# Shaping a nanobody against a non-heme chloroperoxidase

The target was a non-heme chloroperoxidase from Actinomycetes, and the binder was a 113-residue nanobody.

Target sequence: MDTYASDLADLVEALDLTDLAVIGHSTGGGEVVRYAAQHGVGRVTKVITAGAVPPVMIKSDSNPDGSPIEVFDGIREGVLKDRSQFYQDLSVPFYGFNRDGAKVSQGLKDDFWRQGMLAGLTAAYDCVKAFSETDFTEDLKSLDVPIFIAQGDDDQIVPIHDAALKTIELVKHGTLKVYPGAPHGIAGDYQAELDADILAFLGS

Starting nanobody: QVQLVESGGGLVQPGRSLRLSCAASGYNLNYALLAWYRQAPGKQRELVASIFFSDLEFYADSVKGRFTISRDNGKNTVYLQMNSLKPEDTAVYYCNVGFNGYWGQGTQVTVSS

Structure prediction before any mutation:
Amino acid sequence: MDTYASDLADLVEALDLTDLAVIGHSTGGGEVVRYAAQHGVGRVTKVITAGAVPPVMIKSDSNPDGSPIEVFDGIREGVLKDRSQFYQDLSVPFYGFNRDGAKVSQGLKDDFWRQGMLAGLTAAYDCVKAFSETDFTEDLKSLDVPIFIAQGDDDQIVPIHDAALKTIELVKHGTLKVYPGAPHGIAGDYQAELDADILAFLGS
Amino acid sequence: QVQLVESGGGLVQPGRSLRLSCAASGYNLNYALLAWYRQAPGKQRELVASIFFSDLEFYADSVKGRFTISRDNGKNTVYLQMNSLKPEDTAVYYCNVGFNGYWGQGTQVTVSS
């Protein structure tokens, strides 16, 4: 995770960008939180997270309700065994296509799979450690800019009780939006509502 | 509302078998991330077995070769077949869906001679 945030910092410095709003979904939510907290002071003015992994996913003494490392070892095994099929299978709970009454989109499943297959195998494997084991608690506490926290309450990948509902209690200037019944992939069925909420936040 | 109801626990002698069931309602277990956990008195809850999607299974070392996780999508139910039970398997067993997202109330398993 530190490398992802440092790479973003190098890009922002090279381009001399200021007055930034940064947005991240899932693991990318961790990246933008760390960037904003550790590198973005004086440049970043707003943070947006959607279905994001902060504060922390893995079980530990400080996160007793987290998932044990064996769960993330199972993800690593799936990536090594048949990554192509693993991403096709994962797209189902990612977008909530296994919910009662869900409208299944083969296009979204294929797009999810295609994007996942663009990553190198080593990078995909190592990313599991980055999103599961990084603790963002101190990054969240240190943020001095407004943060909009969006998450569905039916998120099958990152449980809302271990994510957005904890994050809102840690940040100084948080706005929380819970999307009832929404899955991890919020932008699917909820895209228009999420877009409107983000625009409202940006104009505040 | 999502509900998970465990059943099949009980008191059994060492070496015997039990089959635990977890019936889900309000949620389709197809492609769900499914797990069984257990908690002995005075101990932390520990992962016993998990099944990812169609064919990725994990077992704790203490139960490998004795326990089998499976699911029946037609009945929307996940199972834990527990063979060759030992006194150290005594615990409340919990069904879990979605990376600790949804939990059942638990079913007691007691292995005693």
């Amino acid at each position: 995770m530190d490398t992802y945030a440092s790479d973003l910092a190098d890009l922002v410095e090279a381009l001399d960008l200021t007055d930034l709003a940064v947005i991240g979904h899932s693991t990318g939510g961790g990246e933008v939180v760390r960037y904003a907290a550790q590198h973005g002071v004086g440049r970043v003015t707003k943070v947006i997270t959607a279905g994001a992994v902060p504060p922390v996913m893995i079980k530990s003494d400080s996160n007793p309700d987290g998932s044990p490392i064996e769960v993330f070892d199972g993800i690593r095994e799936g990536v090594l065994k048949d990554r192509s099929q693993f991403y096709q299978d994962l797209s189902v709970p990612f977008y909530g296509f296994n919910r009662d009454g869900a409208k299944v989109s083969q296009g979204l499943k294929d797009d999810f799979w295609r994007q996942g297959m663009l990553a190198g195998l080593t990078a995909a494997y190592d990313c599991v450690k980055a999103f599961s084991e990084t603790d963002f608690t101190e990054d969240l506490k240190s943020l001095d800019v407004p943060i909009f926290i969006a998450q569905g309450d039916d998120d099958q990948i990152v449980p809302i009780h271990d994510a957005a509902l904890k994050t809102i209690e840690l940040v100084k200037h948080g706005t929380l939006k819970v999307y009832p019944g929404a899955p991890h992939g919020i932008a699917g069925d909820y895209q228009a509502e999420l877009d409107a909420d983000i625009l409202a936040f940006l104009g505040s | 509302q999502v509900q998970l109801v465990e059943s099949g626990g009980g008191l059994v002698q060492p070496g015997r078998s039990l089959r635990l069931s977890c019936a889900a309602s309000g949620y389709n277990l197809n492609y769900a991330l499914l797990a069984w956990y257990r908690q002995a008195p005075g101990k932390q809850r520990e992962l016993v077995a998990s099944i990812f999607f169609s064919d990725l299974e994990f077992y704790a070392d203490s139960v490998k070769g004795r326990f089998t996780i499976s699911r029946d999508n037609g009945k929307n139910t996940v199972y834990l077949q527990m063979n060759s039970l030992k006194p150290e398997d005594t615990a409340v067993y919990y069904c879990n869906v979605g990376f600790n997202g949804y939990w059942g109330q638990g079913t007691q398993v007691t292995v005693s001679s």

The site spanned a helical face of the target, including V71, I75, F86, D89, L90 and P93, and neighboring loops around S67, N98 and Q156. Every structure and binding outcome here was computed rather than measured.

Each step mutated the parent, meaning the best design so far. Mutated positions always belong to the nanobody, numbered sequentially rather than by an antibody scheme.

## Step 1: Positions 26 and 32

Two CDR1 mutations came first: G to H at position 26 and A to E at position 32. The old residues only grazed the target's D100 and N98, respectively.

The pair seemed to hurt predicted binding, and the parent stayed. The variant could not be placed reliably, leaving the cause unclear.

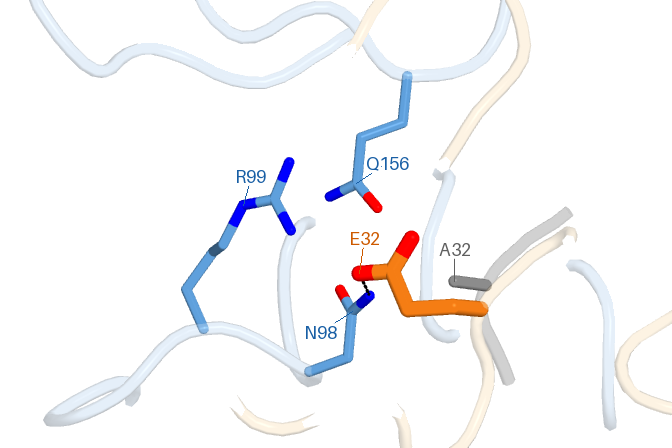
A to E at position 32 near target N98, R99 and Q156, with the old side chain gray, the new one orange and the target's residues blue. Each close-up shows one of several predicted models, with close polar atoms joined by dashes; the text follows the consensus of the predictions, so the two can differ.

## Step 2: Positions 28 and 53

This step combined N to P at position 28 with F to N at position 53. N28 had a backbone hydrogen bond to target N98, while F53, in CDR2, lay against target F86, D89, L90 and P93.

The variant ranked far below the parent in predicted binding and was dropped. No dependable pose emerged. Proline restricts the backbone and asparagine poorly suits a greasy patch, so either could have been responsible.

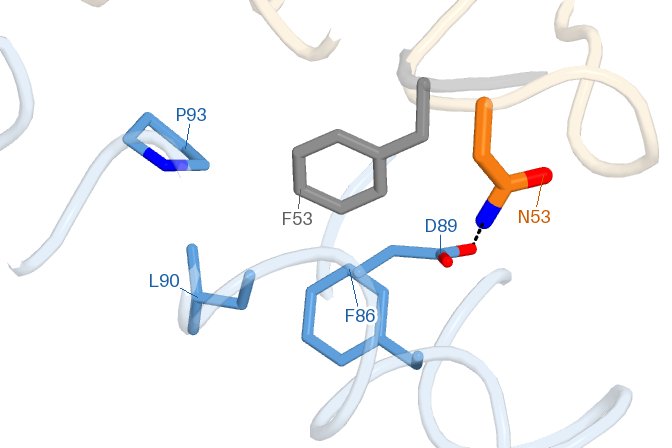
F to N at position 53, with target F86, D89, L90 and P93.

## Step 3: Positions 52 and 53

Next came F to I at position 52 and F to M at position 53. F52 had rested on target V71, G74 and I75, and F53 on the patch around F86.

Think of this pair as neutral for predicted binding; the parent remained. I52 reached only G74 and nanobody N28 lost its hydrogen bond, but M53 kept its predecessor's contacts. Neither aromatic ring appeared essential.

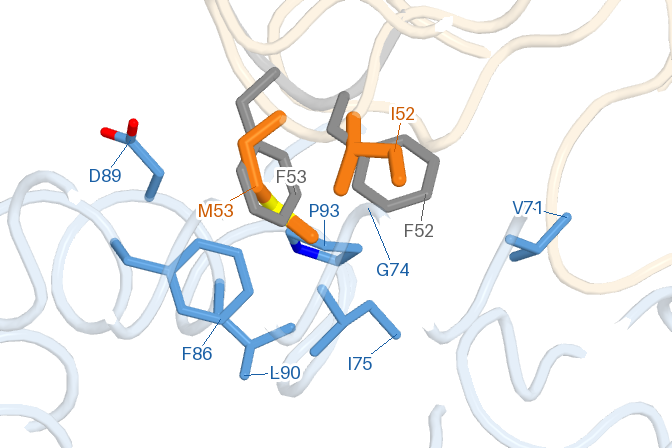
F to I at position 52 and F to M at position 53, with target V71, G74, I75, F86, D89, L90 and P93.

## Step 4: Positions 31 and 53

The mutations were Y to I at position 31 and F to L at position 53. Y31 had touched target D89 and V92, and F53 the F86 patch.

This variant was predicted to bind more tightly and became the parent. Both residues kept those contacts, I31 added a backbone hydrogen bond to target N98, and nanobody S54 gained one to D89, although N28 lost its own. The smaller hydrophobic side chains may have let the loops settle better, but neither earned the credit alone.

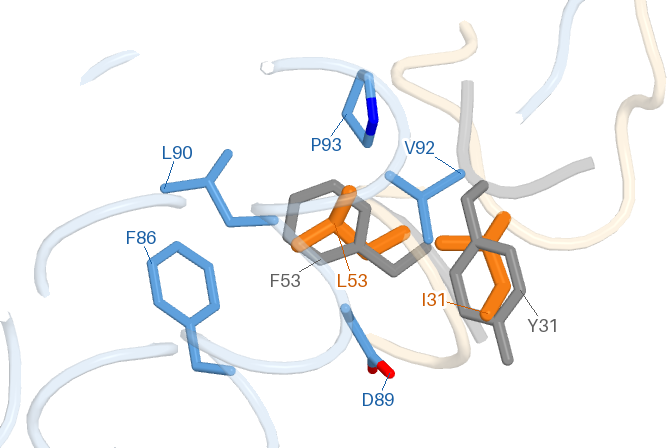
Y to I at position 31 and F to L at position 53, with target F86, D89, L90, V92 and P93.

## Step 5: Positions 53 and 100

Here L to V at position 53 accompanied N to I at position 100. L53 had covered the F86 patch, and N100, in CDR3, had hydrogen-bonded to target D65, G66, S67 and H161.

Predicted affinity fell sharply, so the parent stayed. The variant's placement was uncertain. Isoleucine's side chain cannot form hydrogen bonds, and valine may have been too short for the patch.

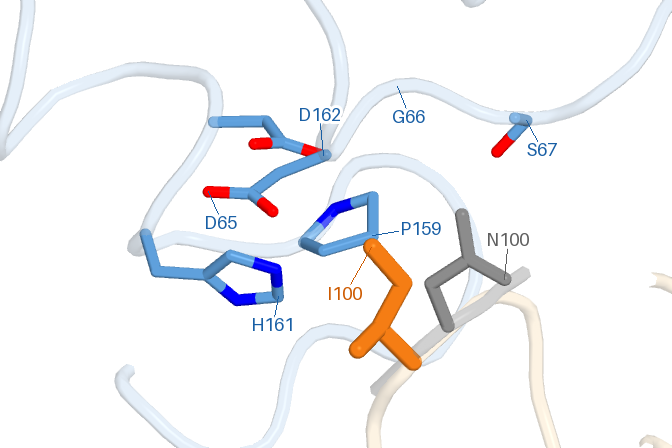
N to I at position 100, with target D65, G66, S67, P159, H161 and D162.

## Step 6: Positions 31 and 53

This step paired I to S at position 31 with L to F at position 53. I31 had contacted target D89, V92 and N98, and L53 the F86 patch.

The mutations weakened modelled binding and were discarded. S31 kept only V92. F53 still covered its patch, but nanobody S54 lost its hydrogen bond to D89 and D55 its salt bridge to K81, suggesting that CDR2 had shifted.

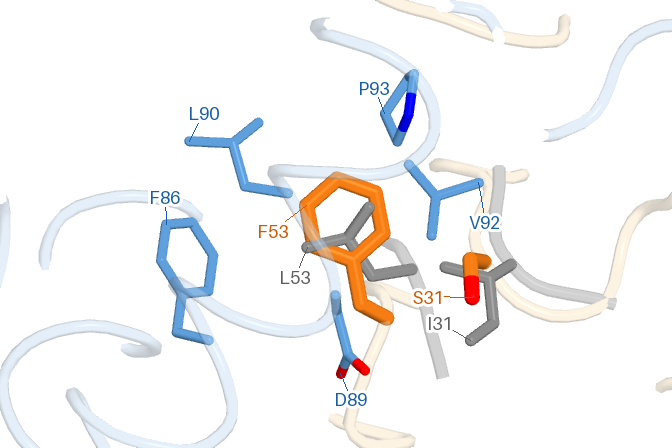
I to S at position 31 and L to F at position 53, with target F86, D89, L90, V92 and P93.

## Step 7: Position 101

The sole mutation was G to R at position 101, where glycine had brushed target P159 and H161.

It seemed to harm predicted binding, and the parent was kept. R101 hydrogen-bonded to the backbone of target D153, but nanobody Y27 lost its contacts with D154 and R99. The long arginine may have competed with that tyrosine.

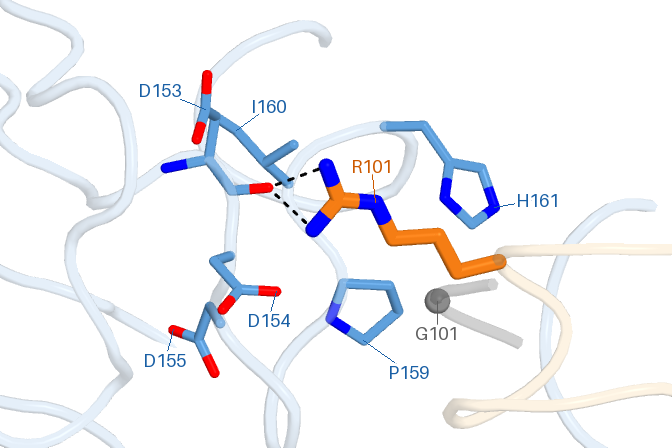
G to R at position 101, with target D153, D154, D155, P159, I160 and H161.

## Step 8: Positions 31 and 54

I to H at position 31 came with S to R at position 54. I31 had touched target D89, V92 and N98, and S54 had hydrogen-bonded to D89.

The variant ranked alongside the parent in predicted binding and was not adopted. H31 retained D89 and V92, while R54 only skimmed Q85 and D89. CDR1 gained hydrogen bonds to target N98 through other residues and lost those to D100, perhaps an even trade.

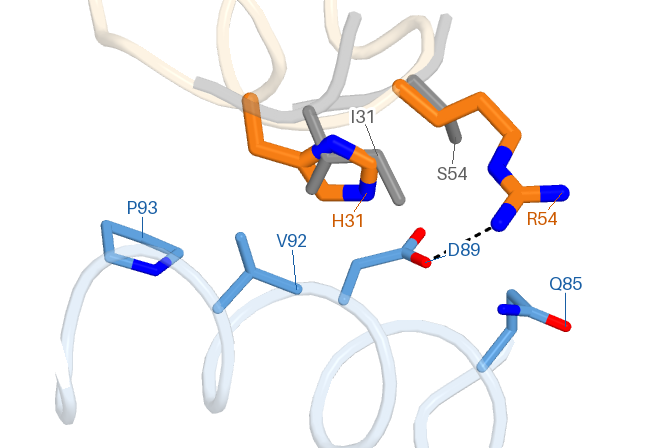
I to H at position 31 and S to R at position 54, with target Q85, D89, V92 and P93.

## Step 9: Positions 27 and 31

The mutations were Y to F at position 27 and I to G at position 31. Y27 had leaned on target N98, R99 and Q156, hydrogen-bonding to D154 and Q156. I31 had contacted D89, V92 and N98.

This was a large downgrade to predicted binding, and the parent stood. F27 retained only nonpolar contact with R99 and Q156, and G31 scarcely reached P93. Losing the side chain at 31 plausibly mattered, though the effects were not separated.

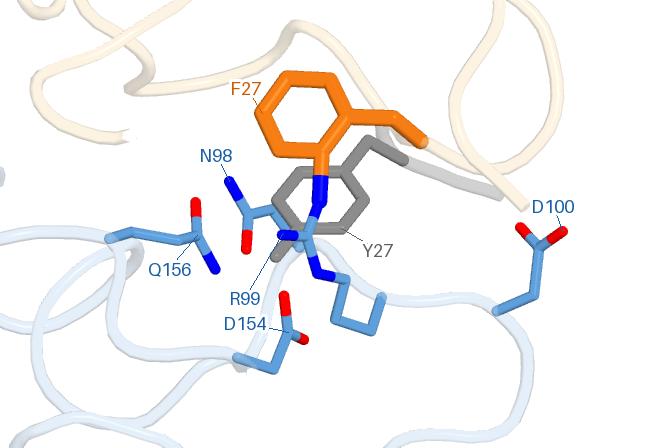
Y to F at position 27, with target N98, R99, D100, D154 and Q156.

## Step 10: Positions 52 and 98

This step joined F to S at position 52 with G to L at position 98. F52 had sat against target V71 and G74, and nanobody G98 had grazed Q156.

The variant was expected to bind far more weakly and was set aside. It had no trustworthy pose. Serine may have left hydrophobic surface uncovered, or leucine may have crowded CDR3.

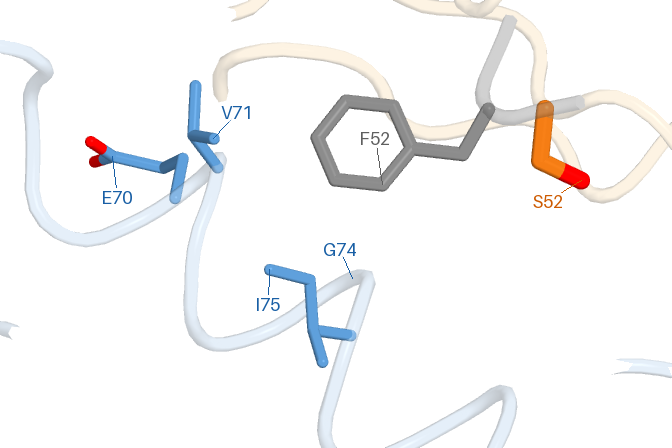
F to S at position 52, with target E70, V71, G74 and I75.

## Step 11: Positions 26 and 53

Next were G to P at position 26 and L to G at position 53. G26 had backbone hydrogen bonds to target D100, and L53 covered the F86 patch.

Predicted affinity declined, leaving the parent in place. P26 still bonded to D100, but G53 all but lost contact. Nanobody F52 left V71 and G74 for F86, D89 and L90, apparently filling one gap by opening another.

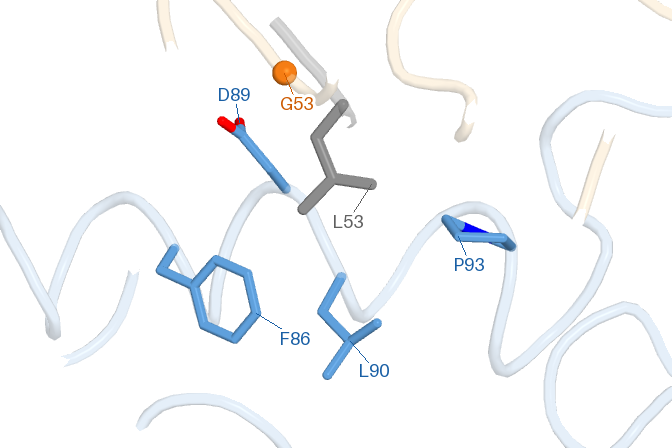
L to G at position 53, with target F86, D89, L90 and P93.

## Step 12: Positions 33 and 53

L to M at position 33 accompanied L to R at position 53. L33 had lightly touched target P93, Q156 and I157, while L53 occupied the F86 patch.

The pair greatly weakened modelled binding and was dropped. No reliable pose resulted. Despite nearby D89, a charged arginine probably fitted this mostly hydrophobic patch poorly, though methionine could have contributed.

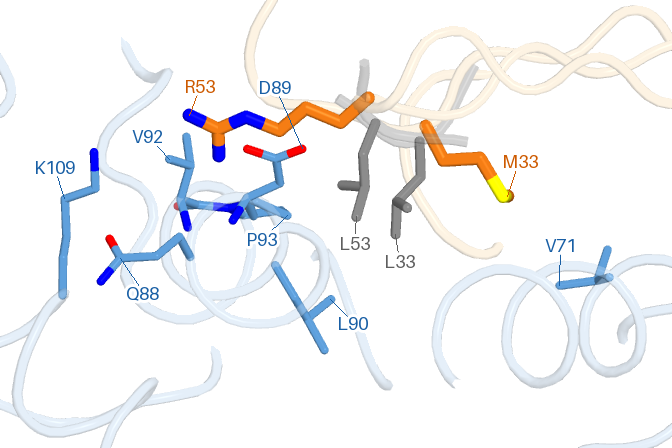
L to M at position 33 and L to R at position 53, laid onto the parent's pose, with target V71, Q88, D89, L90, V92, P93 and K109.

## Step 13: Position 27

The single mutation was Y to N at position 27. The tyrosine had contacted target N98, R99, D154 and Q156.

It seemed to help predicted binding, and the variant became the parent. N27 stayed against N98 and R99, and nanobody N28 gained a hydrogen bond to the N98 backbone. Tyrosine's bond to D154 was evidently dispensable, and a compact polar residue may have suited this loop better.

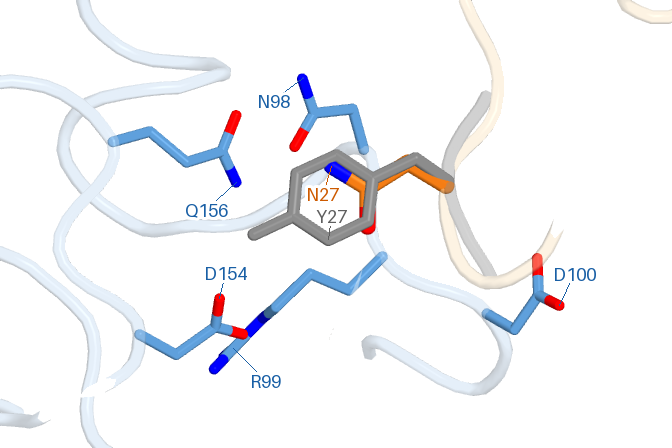
Y to N at position 27, with target N98, R99, D100, D154 and Q156.

## Step 14: Positions 52 and 101

This step combined F to M at position 52 with G to R at position 101. F52 had touched target V71 and G74, and G101 had skimmed P159 and H161.

The variant ranked above the parent in predicted binding and replaced it. Flexible M52 reached V71, G74, I75 and F86, while R101 touched P159 and hydrogen-bonded to the D153 backbone. Arginine had hurt in step 7, so either methionine outweighed its cost or removing Y27 may have made room for it.

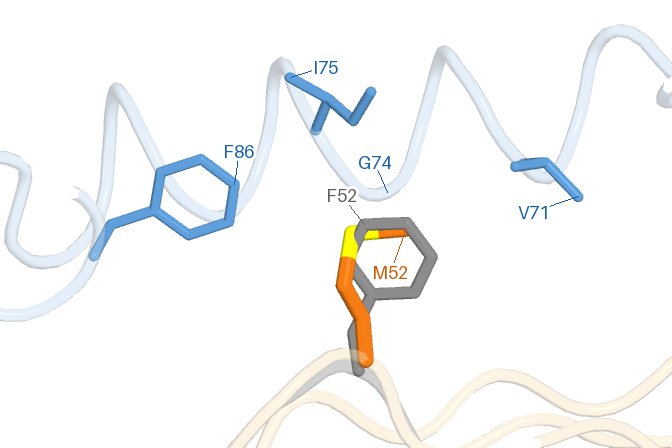
F to M at position 52, with target V71, G74, I75 and F86.

## Step 15: Positions 27 and 54

The mutations were N to H at position 27 and S to R at position 54. In this parent, N27 touched target N98 and R99 and hydrogen-bonded to Q156, while S54 bonded to D89.

The pair was an upgrade to predicted binding and was carried forward. H27 hydrogen-bonded to N98 and Q156. R54 formed a salt bridge with D89, unlike in step 8, and nanobody R101 gained one with D154. Better charge pairing probably contributed.

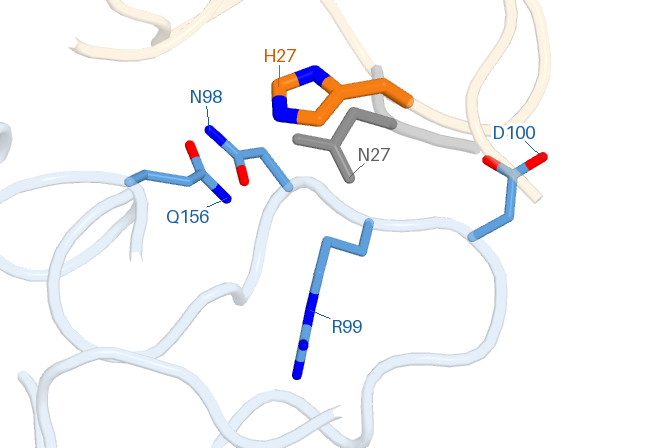
N to H at position 27, with target N98, R99, D100 and Q156.

## Step 16: Position 54

The mutation was R to N at position 54, where arginine had formed a salt bridge with target D89.

The variant was expected to bind less tightly, so the parent stayed. N54 hardly reached D89, and nanobody L56 lost contact with target G78. This isolated change suggested that arginine's reach and charge mattered in this parent.

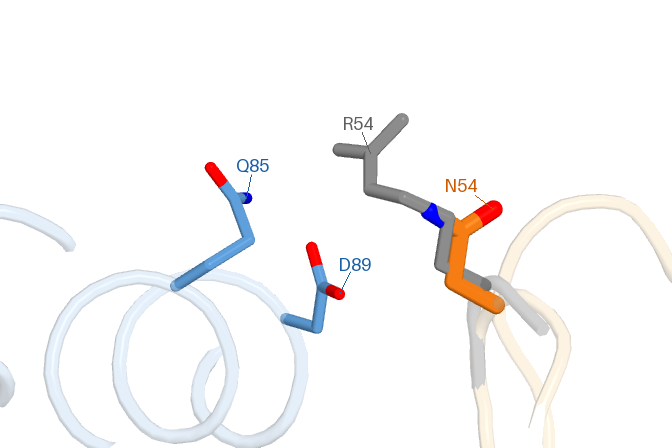
R to N at position 54, with target Q85 and D89.

## The resulting design

The best design came from step 15 and differed from the start by H27, I31, M52, L53, R54 and R101. It was predicted to bind far better than the starting nanobody, with a confidently modelled interface.

Final nanobody: QVQLVESGGGLVQPGRSLRLSCAASGHNLNIALLAWYRQAPGKQRELVASIMLRDLEFYADSVKGRFTISRDNGKNTVYLQMNSLKPEDTAVYYCNVGFNRYWGQGTQVTVSS

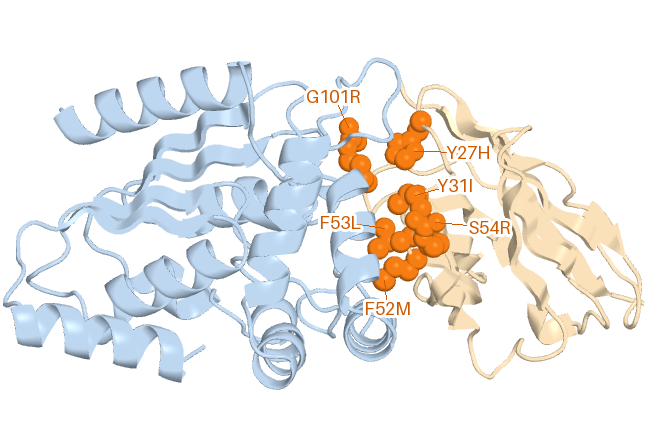
The whole final complex, with the target pale blue, the nanobody pale orange and side chains that differ from the start as orange spheres.

## What this target wants

The predictions favor medium-sized hydrophobic side chains on the target's helices: nanobody I31 against V92, M52 across V71, I75 and F86, and L53 against F86, L90 and P93. Nanobody F99, never mutated, also covered V71, I75 and I157.

Around that core, they favor polar partners: a compact residue such as H27 beside target N98 and Q156, and N100 beside D65 and S67. Salt bridges ran from nanobody R54 to target D89, D55 to K81 and R101 to D154, though both arginines formed theirs only in some sequence contexts.

The predictions argue against glycine or serine at 31, serine at 52, and short, polar or charged residues at 53, with the caveat that each was tested alongside another mutation. They also discourage asparagine at 54 and adding R101 alone while Y27 remains.